Biochemist: The target is bacterial thiamine biosynthesis protein ThiJ, possibly just one domain of it: MGIVKPLKTGRLAGKRIGILLESDFVEDEIAYYQRRFAEDGAEVRLLSRLWGQPSVTFSGHEHRGTIEVDGDLEQLDYHELLQFSALIVPSGMVADRLRYTEDVEHDSPALELLRRAFRIPSLVKAFSCHGLMLVPGAKDLVADRPVTCHNNL

The starting binder is a nanobody, numbered sequentially rather than by an antibody scheme: QVQLVESGGGPVEAGGSLRLSCAASGRISSNYVFAWFRQAPGKEREFLSVLRASGRSTSIADSVKGRFTMSRDPAKITVYLQMNGLKPEDTAVYYCAASVVLIYGGGGIEKYYDDWGQGTQVTVSS

Backbone model:
């Protein structure tokens, strides 16, 4: 039989991992996350601002590789956030681009999502070491919280 | 590991059509993508098209847009490359590849594909 079935086992089977994404992502970093979580049976969801479109595409930093993202981070309410086991903020220019806001008096949509995520203790928030630079004005959000810092570069 | 078997290559006259098939088996997660690449003599491997195992998205390289279409059989894990309006410059070995890494296009991205078929030769005569 040529039918192929999804993995049902692994230490993260049934878990959902969100990765926030933007242009100029580091391809090797994103590939590393996708491989590692798939090895453990997790579903990986890529998340970004979609600007009212069903999906957006981004180009990578080193190879201009393309990723299509169809997960709208602005449409994740509390119940949808509870379905995630972790949210990951990648390093580099992705973190910088996620800080964009049309209204300087408000956090960017990505920062607003992260503030809501920090109110959910069961949801792991993971940053690459450079990703922590994304939230200098929200350093109080990471103090004494379940946050991990990974150097995958 | 995912095992991939290509078929459907062969000689064809310019202007003709071929349909390549890639049968997949093994352990495939819902995150998998399938892609077609080709490699002409003396050239680097060229990305052609990508399709998620779910069937939710498809992209195709500008060099073959309008002539090539990627699709899948919803009843089994088989992906296809329909090639129309074939030209001598389409002569190459065509490869099916798969990965959980959703990166496609660009230069040097073949390294993100973990599983490869052995390839099928397409030869387009004038």
């Amino acid at each position: 039989m040529g039918i192929v079935k999804p993995l049902k086992t692994g230490r993260l089977a049934g878990k959902r991992i969100g990765i926030l994404l933007e242009s100029d992502f580091v391809e090797d970093e994103i590939a590393y996350y996708q491989r590692r979580f798939a090895e453990d049976g997790a579903e990986v969801r890529l998340l970004s601002r979609l600007w009212g479109q069903p999906s957006v595409t981004f180009s990578g930093h080193e190879h201009r590789g393309t990723i299509e993202v169809d997960g709208d981070l602005e449409q994740l309410d509390y119940h949808e956030l509870l379905q995630f086991s972790a949210l990951i903020v990648p390093s580099g220019m992705v973190a910088d681009r996620l800080r964009y806001t049309e209204d300087v008096e408000h956090d960017s949509p990505a920062l607003e999502l992260l503030r809501r995520a920090f109110r959910i203790p069961s949801l792991v928030k993971a940053f690459s070491c450079h990703g922590l630079m994304l939230v200098p004005g929200a350093k109080d959000l990471v103090a004494d919280r379940p946050v991990t810092c990974h150097n995958n570069l | 590991q995912v095992q991939l078997v290509e078929s459907g290559g062969g000689p064809v006259e310019a202007g003709g059509s071929l349909r390549l098939s890639c049968a997949a088996s093994g352990r495939i997660s819902s995150n998998y993508v399938f892609a077609w690449f080709r490699q002409a003599p003396g050239k680097e491997r060229e990305f052609l098209s990508v399709l998620r195992a779910s069937g939710r998205s498809t992209s195709i390289a500008d060099s073959v847009k309008g002539r090539f279409t990627m699709s899948r059989d919803p009843a089994k894990i088989t992906v296809y490359l329909q090639m129309n309006g074939l030209k001598p410059e389409d002569t190459a070995v065509y490869y099916c590849a798969a990965s959980v890494v959703l990166i496609y296009g660009g230069g040097g991205i073949e390294k993100y594909y973990d599983d490869w078929g052995q390839g099928t030769q397409v030869t387009v005569s004038s």

Where is the site?

Structural biologist: It spans the target's helical residues from E27 to A38, strand residues including V44 and G65 to E68, and loop residues such as H63 and D70. All structures and binding effects here are computed, not measured. Each candidate modifies the incumbent, the best design so far, and its substitutions carry forward only if it takes over.

Biochemist: What does R52Y/D114L do?

Structural biologist: In the binder, CDR2's R52 hydrogen-bonds to the backbone of target E68, and CDR3's D114 forms a salt bridge with target R35. The candidate is predicted to bind much worse. The pose shifts, Y52 finds no lasting partner, and L114 merely rests against R35. Losing either polar link could be responsible.

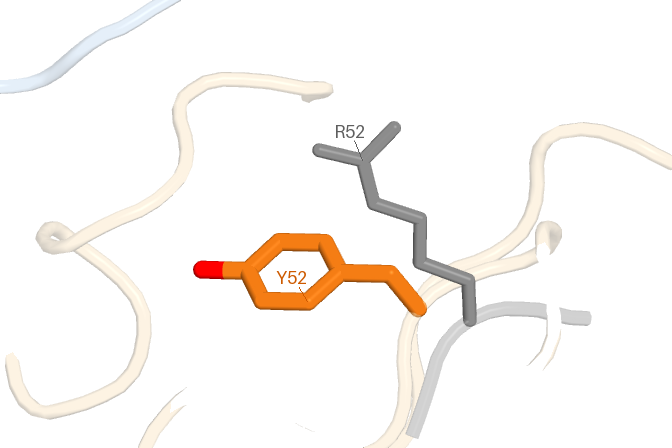
R52Y, with the old binder overlaid on the new pose and no target residue near enough to draw; close-ups show old side chains gray, new ones orange and target residues blue. The close-ups each come from a single predicted structure, whose polar contacts are dashed; the text counts only contacts that most of the models share.

Biochemist: And G26L, in CDR1?

Structural biologist: The glycine makes no sustained contact. Predicted affinity is essentially unchanged. Leucine engages nothing either, so its bulk probably goes unused.

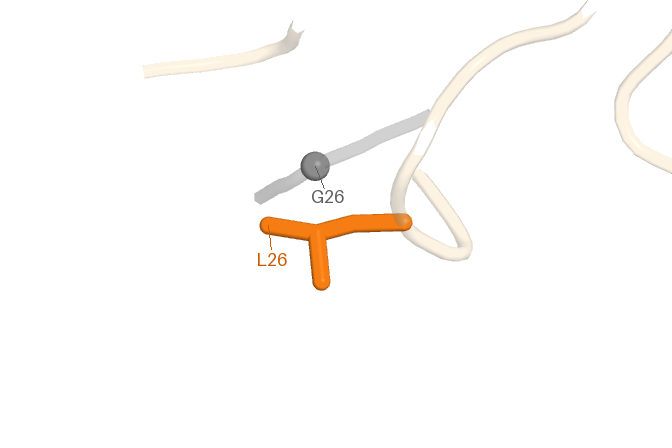
G26L, with no target residue close enough to show.

Biochemist: What about T58L, in CDR2?

Structural biologist: The threonine has no regular partner on the target. This substitution is expected to enhance affinity, making it the incumbent. L58 lies against target E68, which trades a hydrogen bond with binder S57 for salt bridges with binder R52 and R56. Leucine may cover the glutamate's nonpolar stem and position its charge for the arginines.

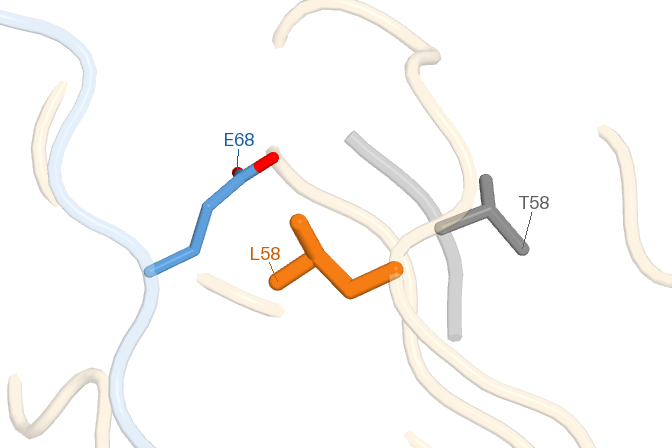
T58L beside target E68.

Biochemist: How does G106N fare?

Structural biologist: This CDR3 glycine only grazes target H63, R64 and G65. The candidate is predicted to bind about as well. Asparagine finds no stable contact, and target H63 loses a backbone hydrogen bond with binder G107 while gaining one with K111, perhaps an even trade.

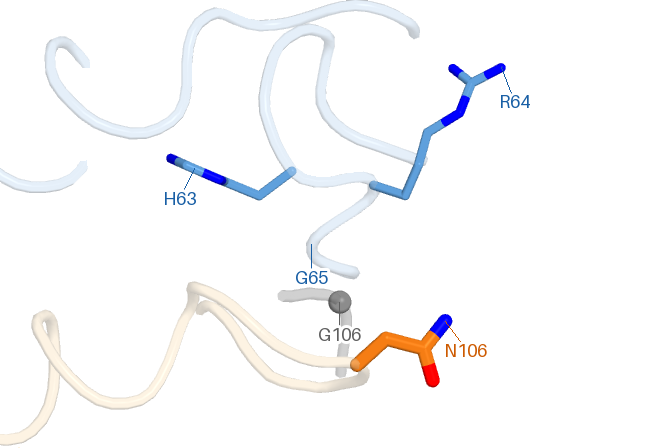
G106N with target H63, R64 and G65.

Biochemist: And S29R/Y104H?

Structural biologist: S29, in CDR1, has no persistent contact. Y104, in CDR3, sits against target T66 and shares a backbone hydrogen bond with it. The result is a predicted loss. R29 reaches target L7, A38 and G41, and H104 adds hydrogen bonds to T66, but tyrosine's packing disappears, as do hydrogen bonds from binder N31 and R52. Those losses may outweigh the gains, though neither substitution is isolated.

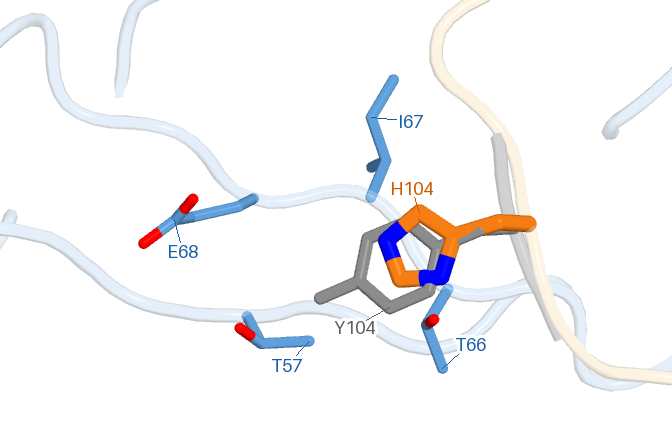
Y104H with target T57, T66, I67 and E68.

Biochemist: What happens with N31S, in CDR1?

Structural biologist: The asparagine leans on target V44 and hydrogen-bonds to its backbone. Predicted affinity stays about level. Serine only brushes target E43 and V44, suggesting that the original contact contributes little.

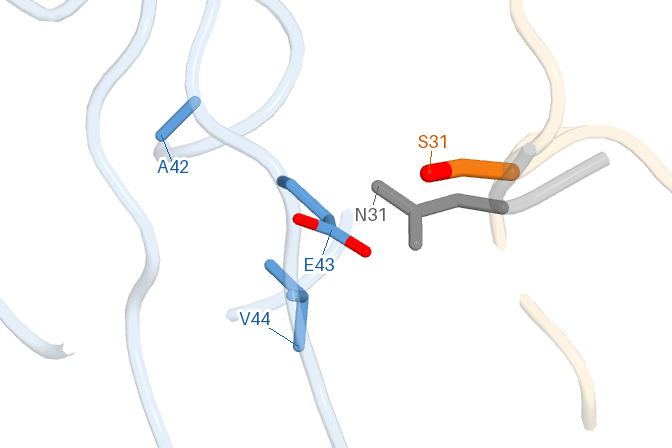
N31S near target A42, E43 and V44.

Biochemist: What of V100D/Y104S, both in CDR3?

Structural biologist: V100 rests on target R35 and A38, and Y104 on target T66. The pair is expected to reduce affinity. D100 keeps only A38, forming no salt bridge with R35, while S104 exchanges packing for hydrogen bonds. Binder R52 loses its salt bridge, although CDR1 gains contacts near the target's N-terminus. Lost nonpolar coverage at either position is a plausible cause.

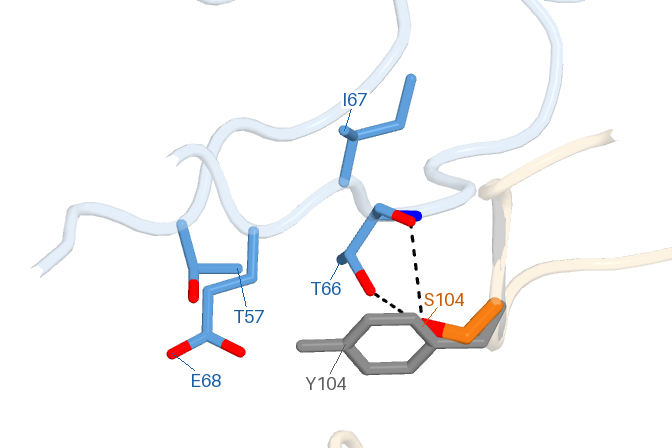
Y104S with target T57, T66, I67 and E68.

Biochemist: And L102V/G106P, in the same loop?

Structural biologist: L102 touches target Q34, L46 and I67, with a backbone hydrogen bond to Q34, while G106 skims target H63 to G65. This candidate is predicted to bind better and becomes the incumbent. V102 retains the hydrogen bond and the I67 contact, P106 has no steady partner, and binder Y112 settles against target H63. Several other contacts vanish, so the gain is hard to explain. Proline might stiffen the loop, but neither substitution can be credited alone.

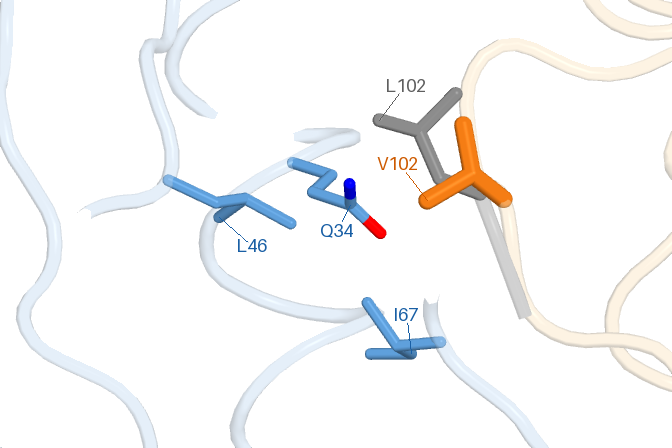
L102V among target Q34, L46 and I67.

Biochemist: What does V102Q do there?

Structural biologist: The valine has that backbone bond to target Q34 and contact with I67. Predicted affinity is higher, so this takes over as incumbent. Glutamine keeps both interactions, while binder N31 gains hydrogen bonds to the backbone of target A42 and V44, and binder I103 exchanges target I67 for F25. With no new bond from its own side chain, glutamine may help indirectly, by adjusting how the loops sit.

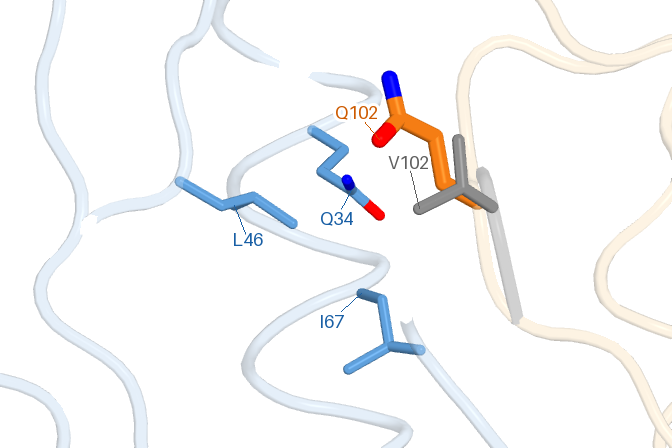
V102Q among target Q34, L46 and I67.

Biochemist: How about S29T?

Structural biologist: This CDR1 serine holds no lasting contact. No appreciable change in affinity is predicted. Threonine just grazes target V4, probably too lightly to matter.

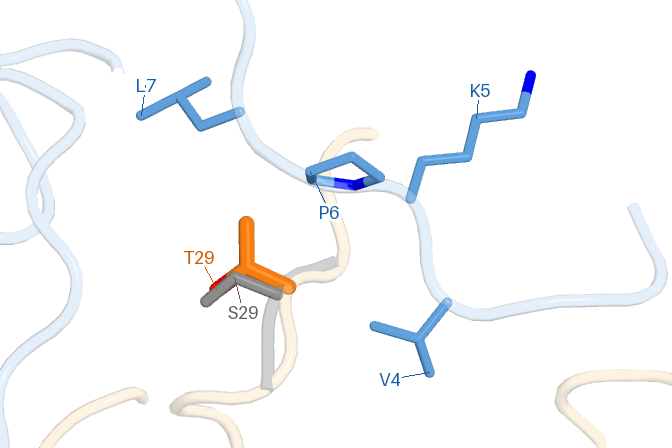
S29T near target V4, K5, P6 and L7.

Biochemist: And V101G, in CDR3?

Structural biologist: The valine nestles against A31 and R35 on the target helix. It brings a large predicted loss. Glycine makes a backbone hydrogen bond to target Q34, but the packing goes, and binder Q102 loses both its contacts. Valine likely both fills space against the helix and restrains the loop.

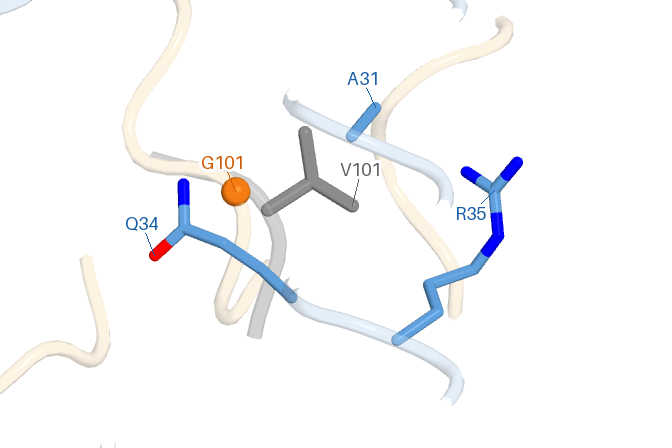
V101G with target A31, Q34 and R35.

Biochemist: What about V100R/I103A?

Structural biologist: These CDR3 residues cover two patches of the target: V100 lies on R35 and A38, and I103 on F25, E27 and G65. Predicted affinity is far lower. No reliable pose emerges, so new contacts cannot be assigned. Arginine could repel target R35, and alanine could leave a cavity, but both explanations are tentative.

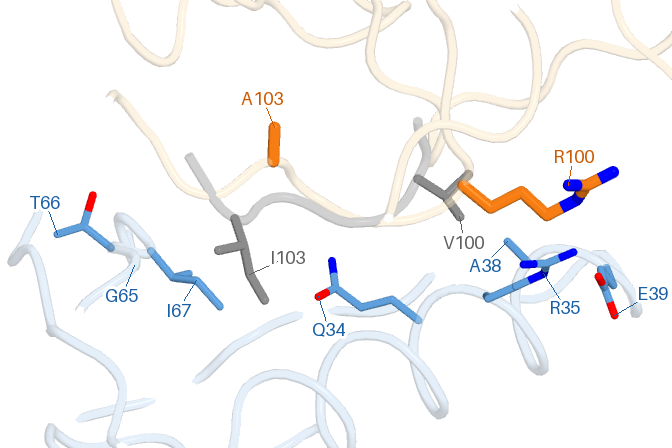
V100R/I103A with target Q34, R35, A38, E39, G65, T66 and I67.

Biochemist: And R52S, in CDR2?

Structural biologist: The arginine holds target E68 through a salt bridge and a hydrogen bond to its backbone. The candidate is predicted to bind worse. Serine makes no steady contact, and binder N31 loses both hydrogen bonds. Like tyrosine earlier, serine lacks the long, positive side chain that seems to suit this acidic patch.

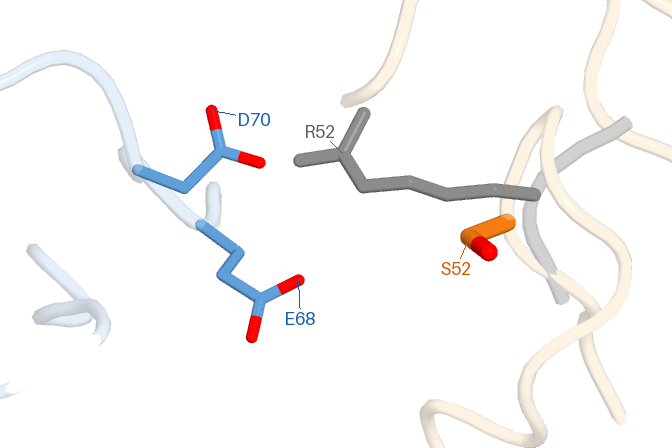
R52S with target E68 and D70.

Biochemist: What does Y112E do, in CDR3?

Structural biologist: The tyrosine lies against target E27, A31 and H63 and hydrogen-bonds to D28. The substitution is expected to reduce affinity sharply. Glutamate forms a salt bridge with target R35, but sits near the like-charged D28, and the pose moves. Repulsion and the missing ring probably outweigh the new ion pair.

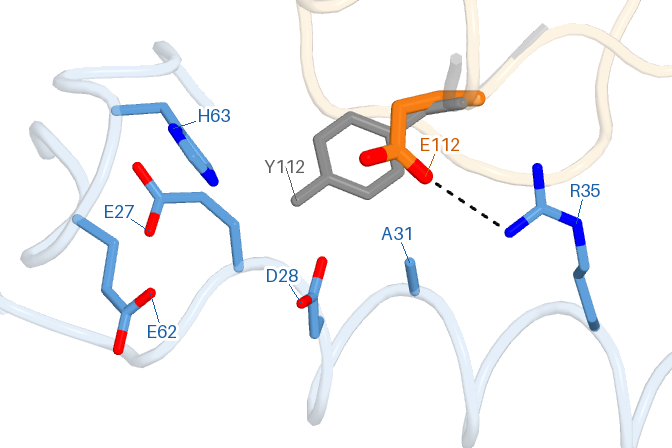
Y112E with target E27, D28, A31, R35, E62 and H63.

Biochemist: How does F34V fare?

Structural biologist: This CDR1 phenylalanine has no consistent target contact. Predicted affinity is lower. Valine touches target M1, and binder N31 loses its bond to target A42. The contacts explain little; the ring may support the nanobody's own loops.

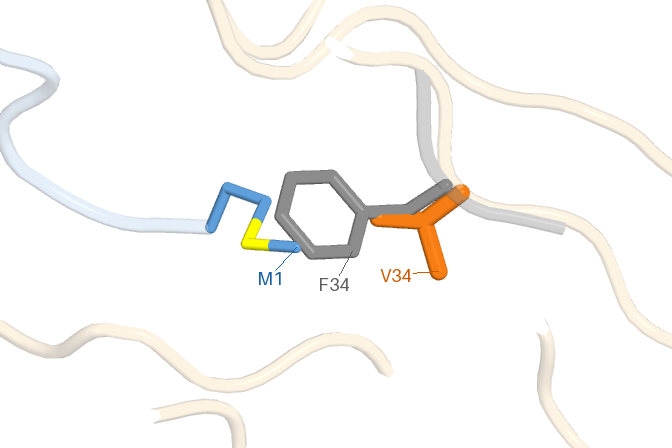
F34V with target M1.

Biochemist: What about Y104T?

Structural biologist: The tyrosine provides packing and a backbone hydrogen bond at target T66. This candidate is predicted to bind far worse. Threonine keeps the backbone bond and adds others, but loses the packing, and binder Y112 leaves target H63. Extra hydrogen bonds apparently cannot replace the large ring.

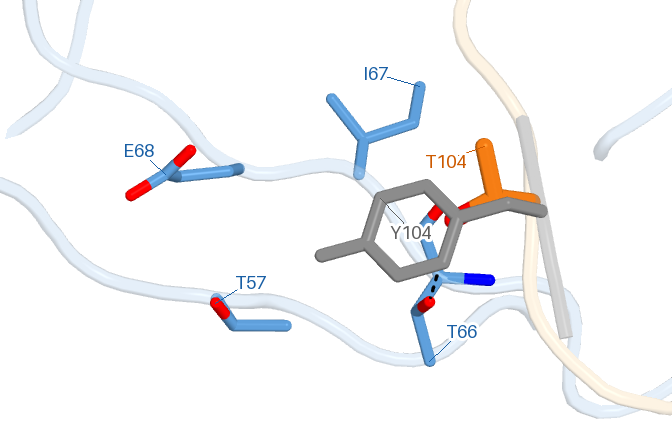
Y104T with target T57, T66, I67 and E68.

Biochemist: And Y104F?

Structural biologist: It removes only the hydroxyl from that tyrosine on target T66. The outcome is a predicted loss. Phenylalanine preserves both interactions with T66, yet the pose shifts and binder Y112 again loses target H63. The hydroxyl seems to matter alongside the ring, although no direct contact shows why.

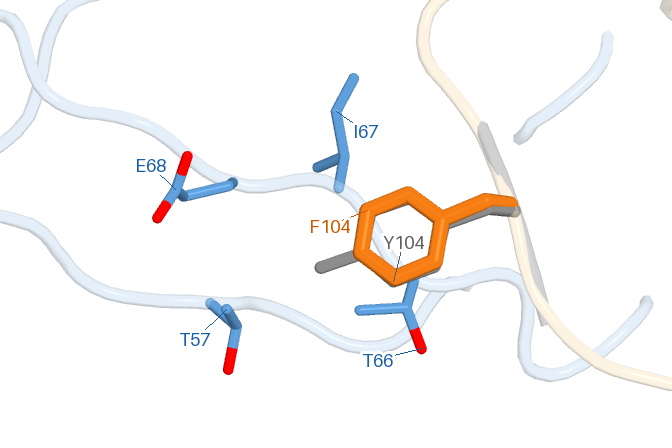
Y104F with target T57, T66, I67 and E68.

Biochemist: What happens with Y112Q?

Structural biologist: The starting point is again the tyrosine spanning target E27, D28, A31 and H63. The candidate is predicted to bind worse. Glutamine makes only a backbone hydrogen bond to target R35, and binder K111 loses its salt bridge with target D28. The predicted loss is smaller than with glutamate, suggesting that removing tyrosine has a cost and negative charge adds to it.

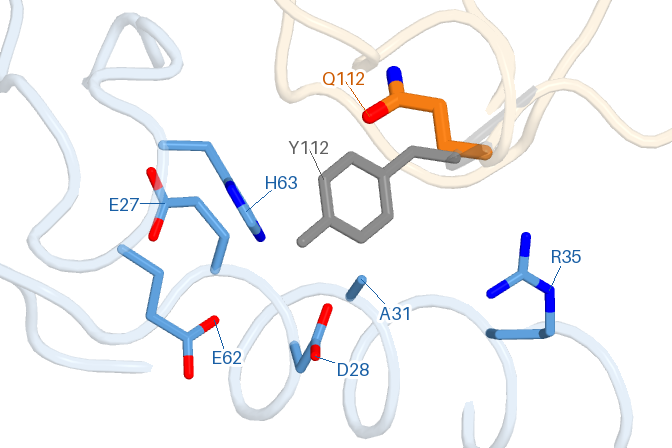
Y112Q with target E27, D28, A31, R35, E62 and H63.

Biochemist: Which design comes out best overall?

Structural biologist: The one carrying T58L/L102Q/G106P, which has a confidently modelled interface and is predicted to bind far better than the starting nanobody: QVQLVESGGGPVEAGGSLRLSCAASGRISSNYVFAWFRQAPGKEREFLSVLRASGRSLSIADSVKGRFTMSRDPAKITVYLQMNGLKPEDTAVYYCAASVVQIYGPGGIEKYYDDWGQGTQVTVSS

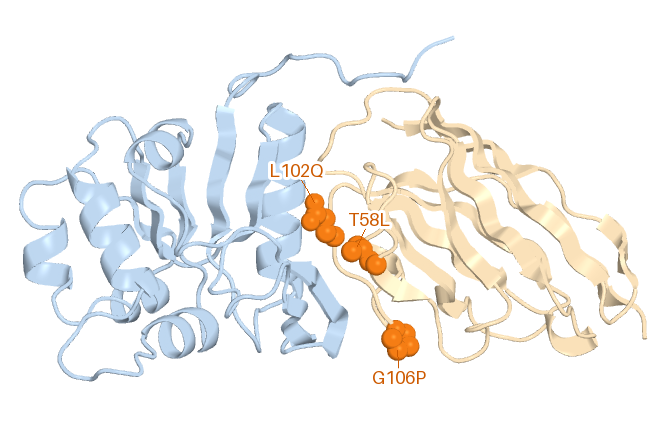
The final complex, with the target pale blue, the binder pale orange and side chains that differ from the start as orange spheres.

Biochemist: So what does this target want from a binder?

Structural biologist: The predictions favor a CDR3 that covers the helix and neighboring strand: valine at 101 against target A31 and R35, tyrosine at 104 on target T66, and tyrosine at 112 beside target D28 and H63. Nonpolar V100 and I103 look worth keeping, though they change only in paired substitutions. Glutamine is preferred to valine at 102, and proline at 106 is supported only in combination.

Around that core, the models favor complementary charges: binder R52 and R56 at target E68 and D70, with L58 against E68, plus binder K111 at target D28 and binder D114 at target R35. Binder positions 26, 29 and 31 tolerate the single substitutions tried. The predictions argue against shrinking binder F34 or V101, removing the charge at 52, placing an acid near target D28, or trading either interface tyrosine for a smaller polar residue, even one that adds hydrogen bonds.